# Reshaping a nanobody interface with replication protein O

The starting design is a 124-residue nanobody that lies against replication protein O of Enterobacteriaceae, mainly through its CDR1 and CDR3 loops.

Target sequence: MHQQQKKPEQKKPSLSCEQVVEVYHRVLPEAQSIRILTDKRRALIRTFWQKAGKVTQQLDGHKFTLSDWESYLSYIATNCRWMLENRPDQRTGRTWRRKALEYFLNVDVYAKTREGACDDL

Starting nanobody: DVQLVESGGGLVQPGGSLRLSCAYSGSIFSDFWMDWYRQAPGKERELVAGISFLDPDYADSTNYADSVKGRFTISRDSAKNTVYLQMNSLKPEDTAVYYCNADIPGPRGAYDYWGQGTQVTVSS

This is the structural model for those sequences.
Amino acid sequence: MHQQQKKPEQKKPSLSCEQVVEVYHRVLPEAQSIRILTDKRRALIRTFWQKAGKVTQQLDGHKFTLSDWESYLSYIATNCRWMLENRPDQRTGRTWRRKALEYFLNVDVYAKTREGACDDL
Amino acid sequence: DVQLVESGGGLVQPGGSLRLSCAYSGSIFSDFWMDWYRQAPGKERELVAGISFLDPDYADSTNYADSVKGRFTISRDSAKNTVYLQMNSLKPEDTAVYYCNADIPGPRGAYDYWGQGTQVTVSS
Repeated sequence: MHQQQKKPEQKKPSLSCEQVVEVYHRVLPEAQSIRILTDKRRALIRTFWQKAGKVTQQLDGHKFTLSDWESYLSYIATNCRWMLENRPDQRTGRTWRRKALEYFLNVDVYAKTREGACDDL
Repeated sequence: DVQLVESGGGLVQPGGSLRLSCAYSGSIFSDFWMDWYRQAPGKERELVAGISFLDPDYADSTNYADSVKGRFTISRDSAKNTVYLQMNSLKPEDTAVYYCNADIPGPRGAYDYWGQGTQVTVSS
């Protein structure tokens, strides 16, 4: 009796989550690092790629690639320094922590960054 | 953009209680604090209480002005996008307009979003 386990034929992106994290650590060394690439983080990366792809398609006419990931983070490294530094909130005395991987894997952050809305003053 | 709507203010006798609500809308995708401030006539706006919305794995932090410690309790219901201020043992000096404030980090340190306020009057 041959057993055929039918899986939905879904084209999986040719995306290495390990490469995504490698670029993150290399381009944004000042952001909070990660030590463990959990299944939750892998799922977040895949979801981000899908959603960011819609933004990049609208703005540039192509899908979101590892090269786009690097360009996005490189733009932040230059123009959005507030994301990469612990900063005091003088009104309250609290300290805002530098951002971590999950923040950059948010499509709204990506879209606002592409619009220049996150640029330093 | 973040919108805040306060409710639950009113007239109450000294020693009474009120619960204020702050409903918030809009996307907030970072750590932030939700604070209650108050302003009495002729006075500057002062922090009353705050509650954190940190990363999912962190417990909430709270803080209170000394004048309200033990009498006021801040809490949240994230499923309803609402923050509460339970005010017990109210005193005439608690009379003020109470404002909800969202304190969200941004390029200028933090973005401040404010509600329109709700009046609390503690009087015989």

Numbering runs sequentially along each chain and follows no antibody scheme. In CDR1, the binder's F29 and S30 rest on a largely helical patch around target Y103. Binder W33 and P105 lie against target W96, on a strand, while P107 in CDR3 meets target W82 and C118. The binder's acidic D35, D103 and D112 form a network of salt bridges with target R91 and R94.

Nothing here is measured in a laboratory: every structure and every effect is a computed prediction.

## CDR1 and the CDR3 backbone

How does F29->Y alter the way the binder recognises the target?

Prediction: Recognition is essentially unchanged. Phenylalanine touches target Y103, N106, D108 and V109, whereas tyrosine keeps only N106 and D108. The added hydroxyl brings no evident benefit, and the starting design stays.

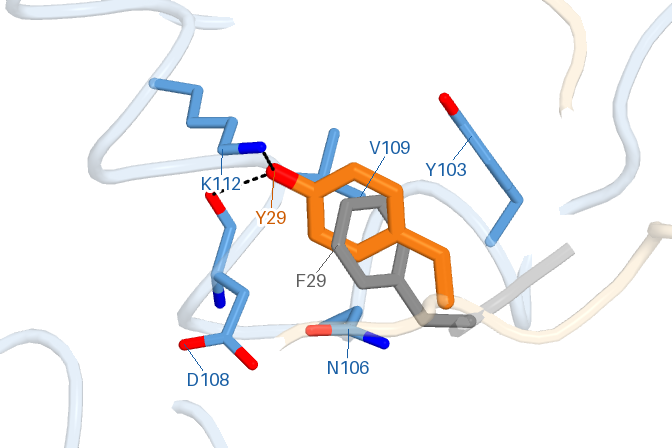
F29->Y beside target Y103, N106, D108 and V109, with the old side chain gray, the new one orange and target residues blue. These views use one predicted model apiece and draw its polar contacts as dashes; some don't hold up in repeat predictions, and the text doesn't count them.

Would S30->N be a gain or a loss for binding?

Prediction: A gain. Serine rests on target Y103, while asparagine only grazes Y103 and N106, and binder F29 loses target N106. The benefit may come from next door, where binder D31 now lies against target K99 and Y103 and forms a salt bridge with the lysine. This variant becomes the best design so far.

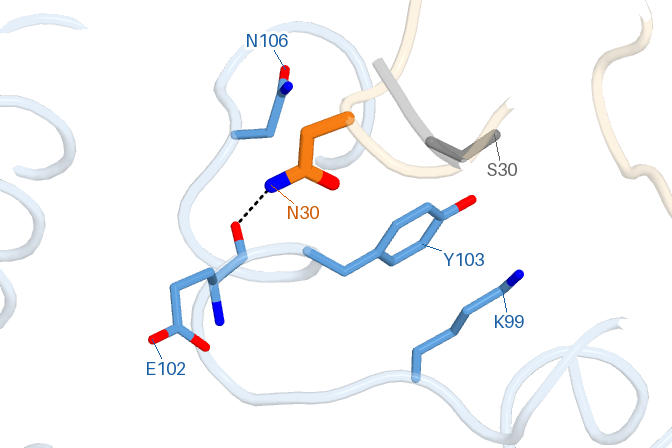
S30->N with target K99, Y103 and N106.

Does W33->F weaken or strengthen binding?

Prediction: It weakens binding. Both rings lie against target R94 and W96, so the partners alone do not explain the difference. The larger indole plausibly covers the arginine and tryptophan more fully. W33 stays.

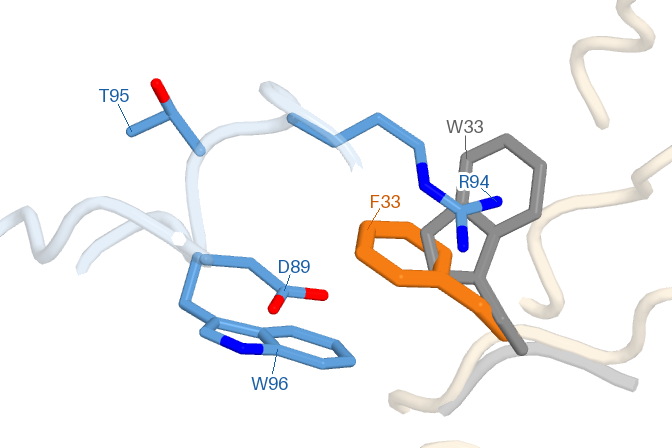
W33->F with target R94 and W96.

How do G26->Y and G109->R together alter recognition?

Prediction: Recognition worsens greatly. Binder position 26 has no lasting contact before or after. G109 has a backbone hydrogen bond to target R87, which arginine loses without finding another partner. Binder G106 also lets go of R87, while F29 and D31 lose packing against target D108 and K99, respectively. Either glycine may allow a backbone shape that a larger residue resists, and both are retained.

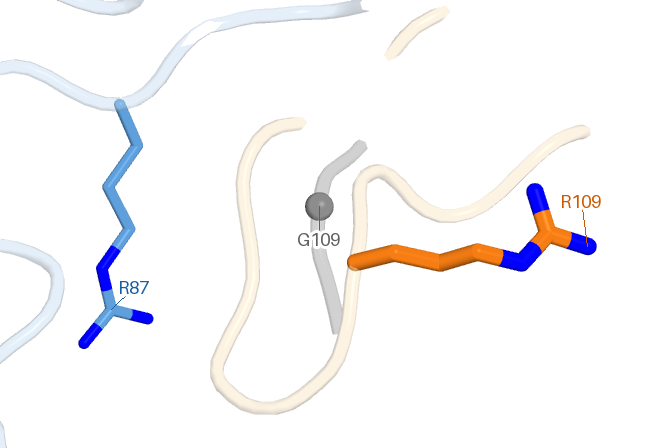
G109->R with target R87.

## The charged strands and the CDR2 edge

Would D103->R in the binder be a gain or a loss?

Prediction: A gain. Aspartate forms salt bridges with target R91 and R94 but sits close to the like-charged D89. Arginine pairs with D89 and lies along R91 and W96, while binder W33 gains contact with target D89 and T95. Satisfying D89 and adding packing seem to outweigh both the lost bridges and the new positive charge near R91. R103 joins N30 in the best design so far.

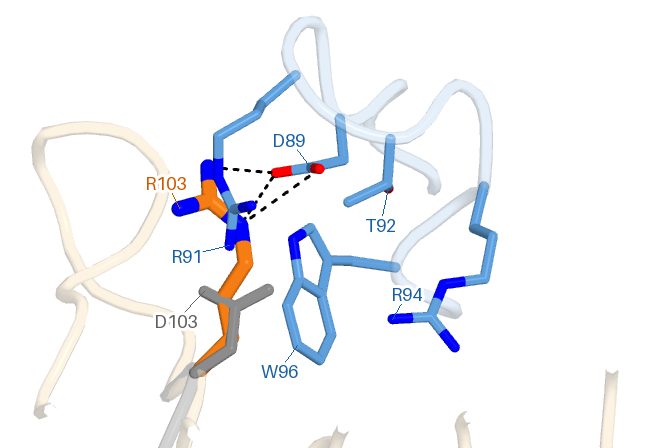
D103->R with target D89, R91, R94 and W96.

Does P56->A weaken or strengthen binding?

Prediction: Neither; it holds steady. This CDR2 proline rests on target E102, whereas alanine only brushes Q32, R41, A100 and E102. The proline's contact appears to contribute little, but the mutation offers no advantage and is left out.

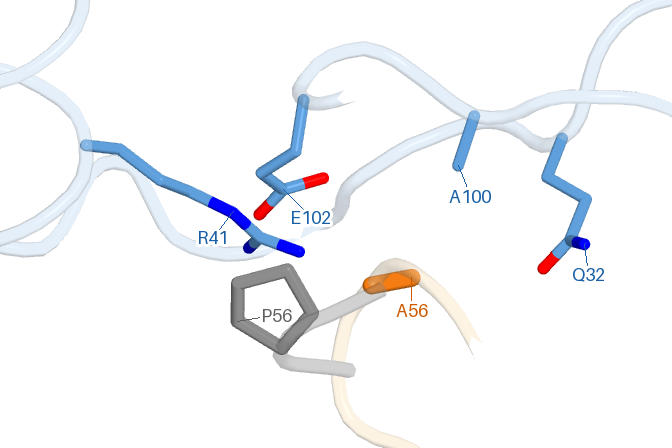
P56->A with target Q32, R41, A100 and E102, the old binder laid onto the new pose.

What do R103->N and G109->Y together do to recognition?

Prediction: Recognition worsens greatly. The short, neutral asparagine keeps target W96 but loses R91 and the salt bridge to D89, and binder W33 loses target D89 and T95. Tyrosine merely skims target R87, where glycine had a backbone hydrogen bond. Both mutations remove interactions, so the damage cannot be assigned to one. Neither is kept.

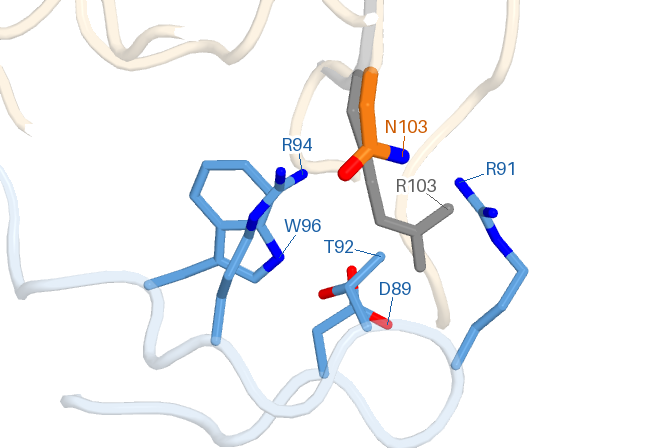
R103->N with target D89, R91 and W96.

Would D31->E with D35->W be a gain or a loss?

Prediction: A large loss. Glutamate preserves the salt bridge to target K99 but leaves Y103. Tryptophan touches target T92 and gives up the salt bridge to R94. Binder S52 gains a hydrogen bond to that arginine, but G106 and G109 lose their backbone bonds to target R87. Replacing a charge partner with a bulky ring may be costly, though the pair does not isolate it. Both aspartates stay.

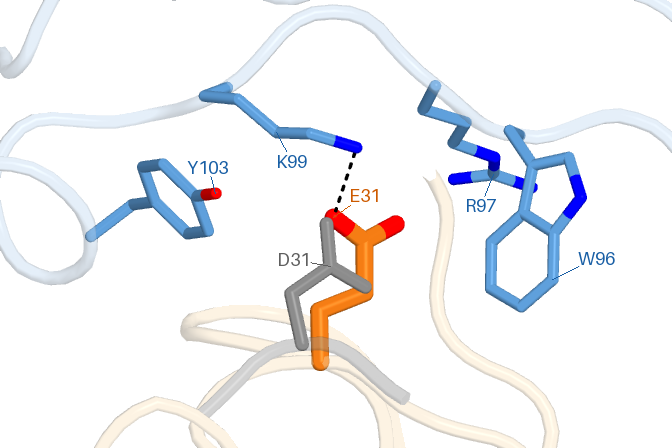
D31->E with target K99 and Y103.

Does L54->E weaken or strengthen binding?

Prediction: Binding stays about level. Leucine in CDR2 scarcely reaches target R97. Glutamate settles against it without forming a salt bridge, and binder S52 gains a hydrogen bond to target R94. The cost of drawing a carboxylate out of water may offset these contacts. L54 remains.

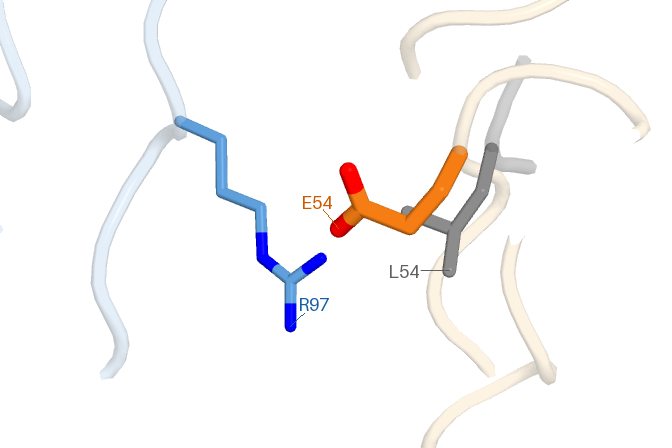
L54->E with target R97.

## The CDR3 tip and its surroundings

How does P107->R alter recognition of the target?

Prediction: Recognition worsens sharply. Proline lies against target W82, C118 and D119. Arginine keeps the first two and hydrogen-bonds to the backbone of A117 and D119. Other contacts appear too, including a hydrogen bond from binder D31 to target Y103, but F29 loses target Y103 and V109, and D31 loses packing against target K99. Proline's rigid ring may hold CDR3 in a shape that suits the whole interface. It is retained.

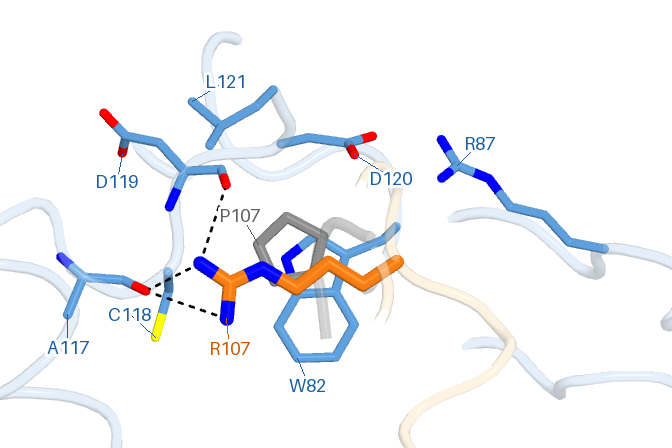
P107->R with target W82, A117, C118 and D119.

Would G106->R be a gain or a loss for binding?

Prediction: A loss. Glycine's backbone hydrogen bond to target R87 disappears, although binder P107 makes one in its place. The arginine sits near the positively charged target K112, which loses contact with binder F29. Repulsion and reduced backbone freedom are both plausible causes. G106 stays.

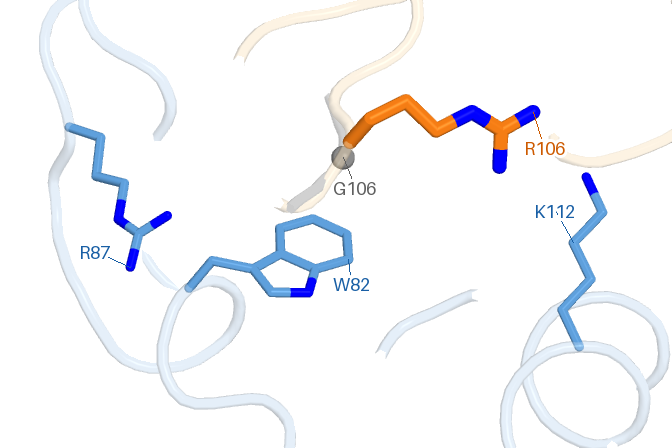
G106->R with target W82, R87 and K112.

## The CDR2 flank

Does Y58->G weaken or strengthen binding?

Prediction: Neither. Tyrosine makes no consistent contact with the target, and nor does glycine, which probably explains why removing a whole ring matters so little. The best design so far keeps Y58.

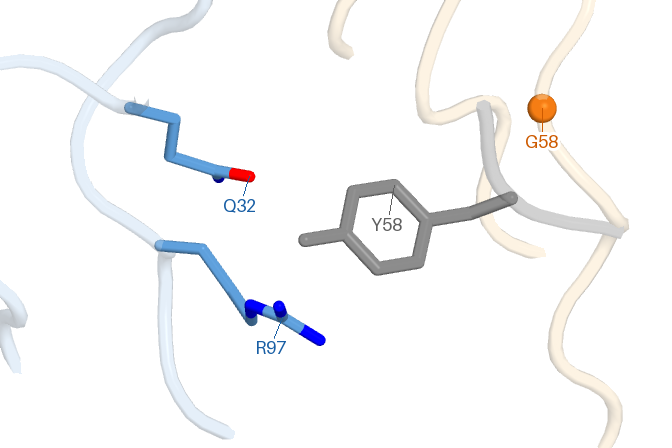
Y58->G with target Q32 and R97.

How does D55->E affect recognition?

Prediction: Recognition is about the same. Aspartate sits near the acidic target E102, and the longer glutamate comes to rest against it. Extra reach leaves two negative charges side by side, which may be why nothing is gained. D55 remains.

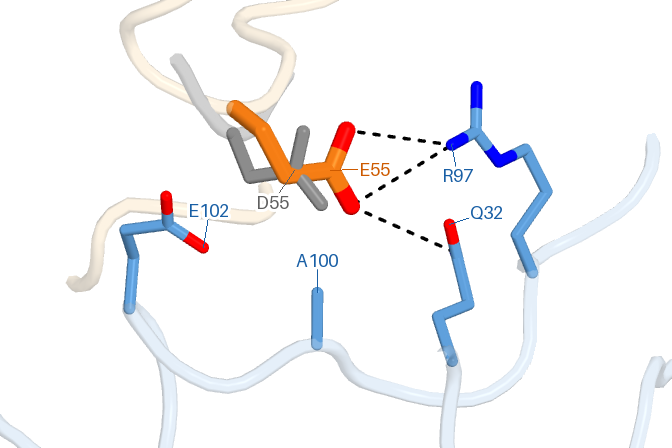
D55->E with target R97, A100 and E102.

## Around the target's tryptophans and helical patch

Would P105->T with G106->M be a gain or a loss?

Prediction: A loss. Proline touches target W82 and W96, while threonine keeps only W96. Methionine grazes W82 and lacks glycine's backbone bond to target R87. Binder N30 and Y58 gain contacts with target Y103 and R97, respectively, but F29 and D31 lose packing on target Y103, and D31 on K99. Either mutation could be shifting how the loops sit, and both are dropped.

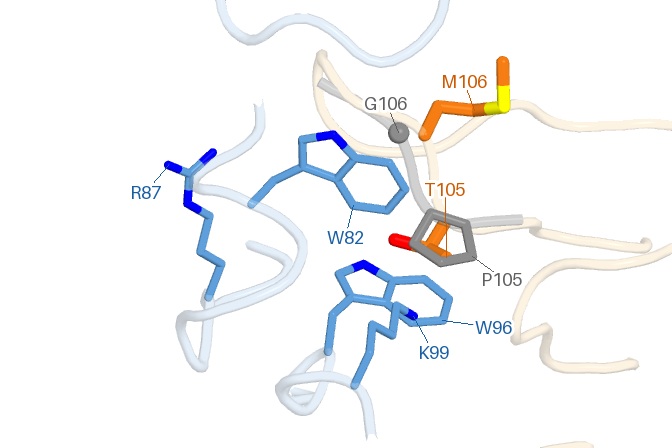
P105->T and G106->M with target W82, R87, W96 and K99.

Do N101->Y and R103->Q together weaken or strengthen binding?

Prediction: They weaken it greatly. Tyrosine preserves asparagine's hydrogen bond to target R91. Glutamine keeps target W96 and hydrogen-bonds to D89 and R94, but gives up the D89 salt bridge and the packing on R91. Binder W33 again loses target D89 and T95. This fits a preference for arginine at binder position 103, although the bulk of Y101 may also matter. Neither mutation is kept.

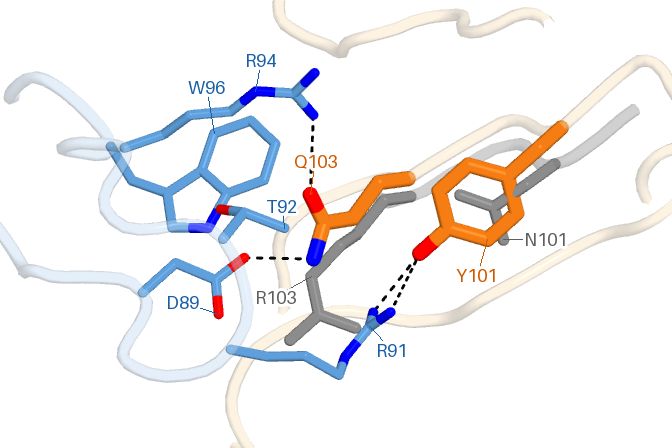
R103->Q and N101->Y with target D89, R91, R94 and W96.

How do F29->Y and P105->D together alter recognition?

Prediction: Recognition improves. Aspartate keeps proline's contacts with target W82 and W96 and adds salt bridges to R87 and K99. Tyrosine keeps target D108, V109 and K112 but leaves Y103, which gains a hydrogen bond from binder N30. Binder D31 shifts from target Y103 to W96, and W33 loses target D89 and T95. Because F29->Y alone was neutral in the starting design, the new bridges are the likelier cause, though P105->D is not tested alone. Both mutations enter the best design so far.

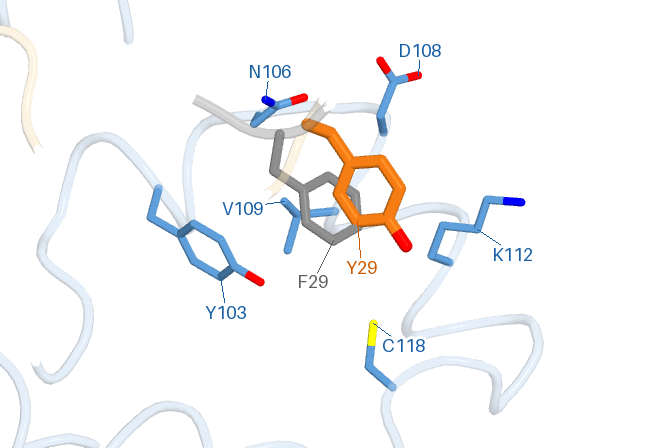
F29->Y with target Y103, D108, V109 and K112.

Would P107->H be a gain or a loss for binding?

Prediction: A large loss. Histidine keeps target W82 and C118 and adds a hydrogen bond to the backbone of A117, while binder W33 regains target D89 and T95. These contacts do not explain the result. As with arginine here, the extra bulk or the loss of proline's backbone constraint may be responsible. P107 stays.

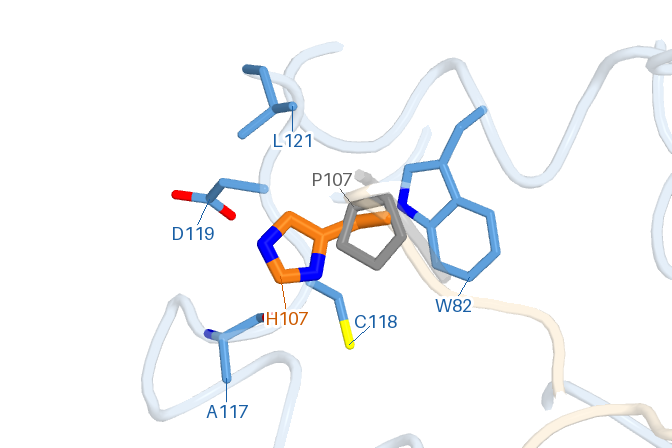
P107->H with target W82, A117 and C118.

## The whole interface

The best design overall carries F29->Y, S30->N, D103->R and P105->D. It is predicted to bind far better than the start, with a confidently modelled interface.

Final nanobody: DVQLVESGGGLVQPGGSLRLSCAYSGSIYNDFWMDWYRQAPGKERELVAGISFLDPDYADSTNYADSVKGRFTISRDSAKNTVYLQMNSLKPEDTAVYYCNARIDGPRGAYDYWGQGTQVTVSS

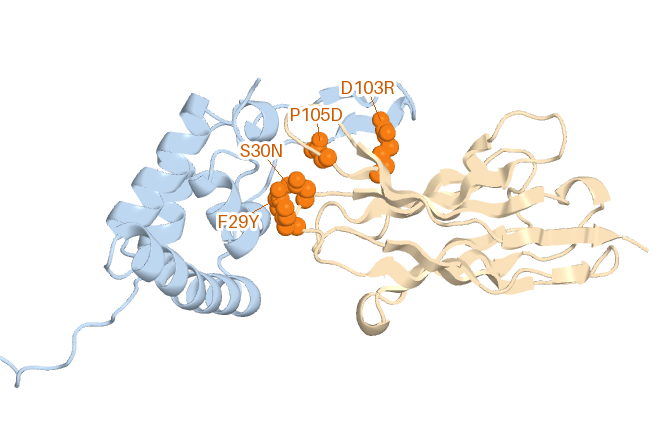
The final complex, with the target pale blue, the binder pale orange and the side chains that differ from the start as orange spheres.

The predictions favor a binder that matches this target's charges site by site. Much of the surface is basic: binder D31 pairs with target K99, D35 with target R94, D112 with target R91, and D105 with target R87 and K99. Binder position 103 is an exception, where arginine pairs with target D89 and does better than aspartate.

Around those charges, the predictions favor tryptophan at binder position 33 against target R94 and W96, proline at 107 against target W82 and C118, and asparagine over serine at 30. Either phenylalanine or tyrosine serves at 29. The mutations tried at CDR2 positions 54, 55, 56 and 58 make little difference.

They disfavor shrinking W33 and putting large side chains at binder positions 106 and 107, even when new hydrogen bonds appear. Bulky replacements for G109 or D35 and neutral amides at 103 also look best avoided, though that evidence comes only from paired mutations.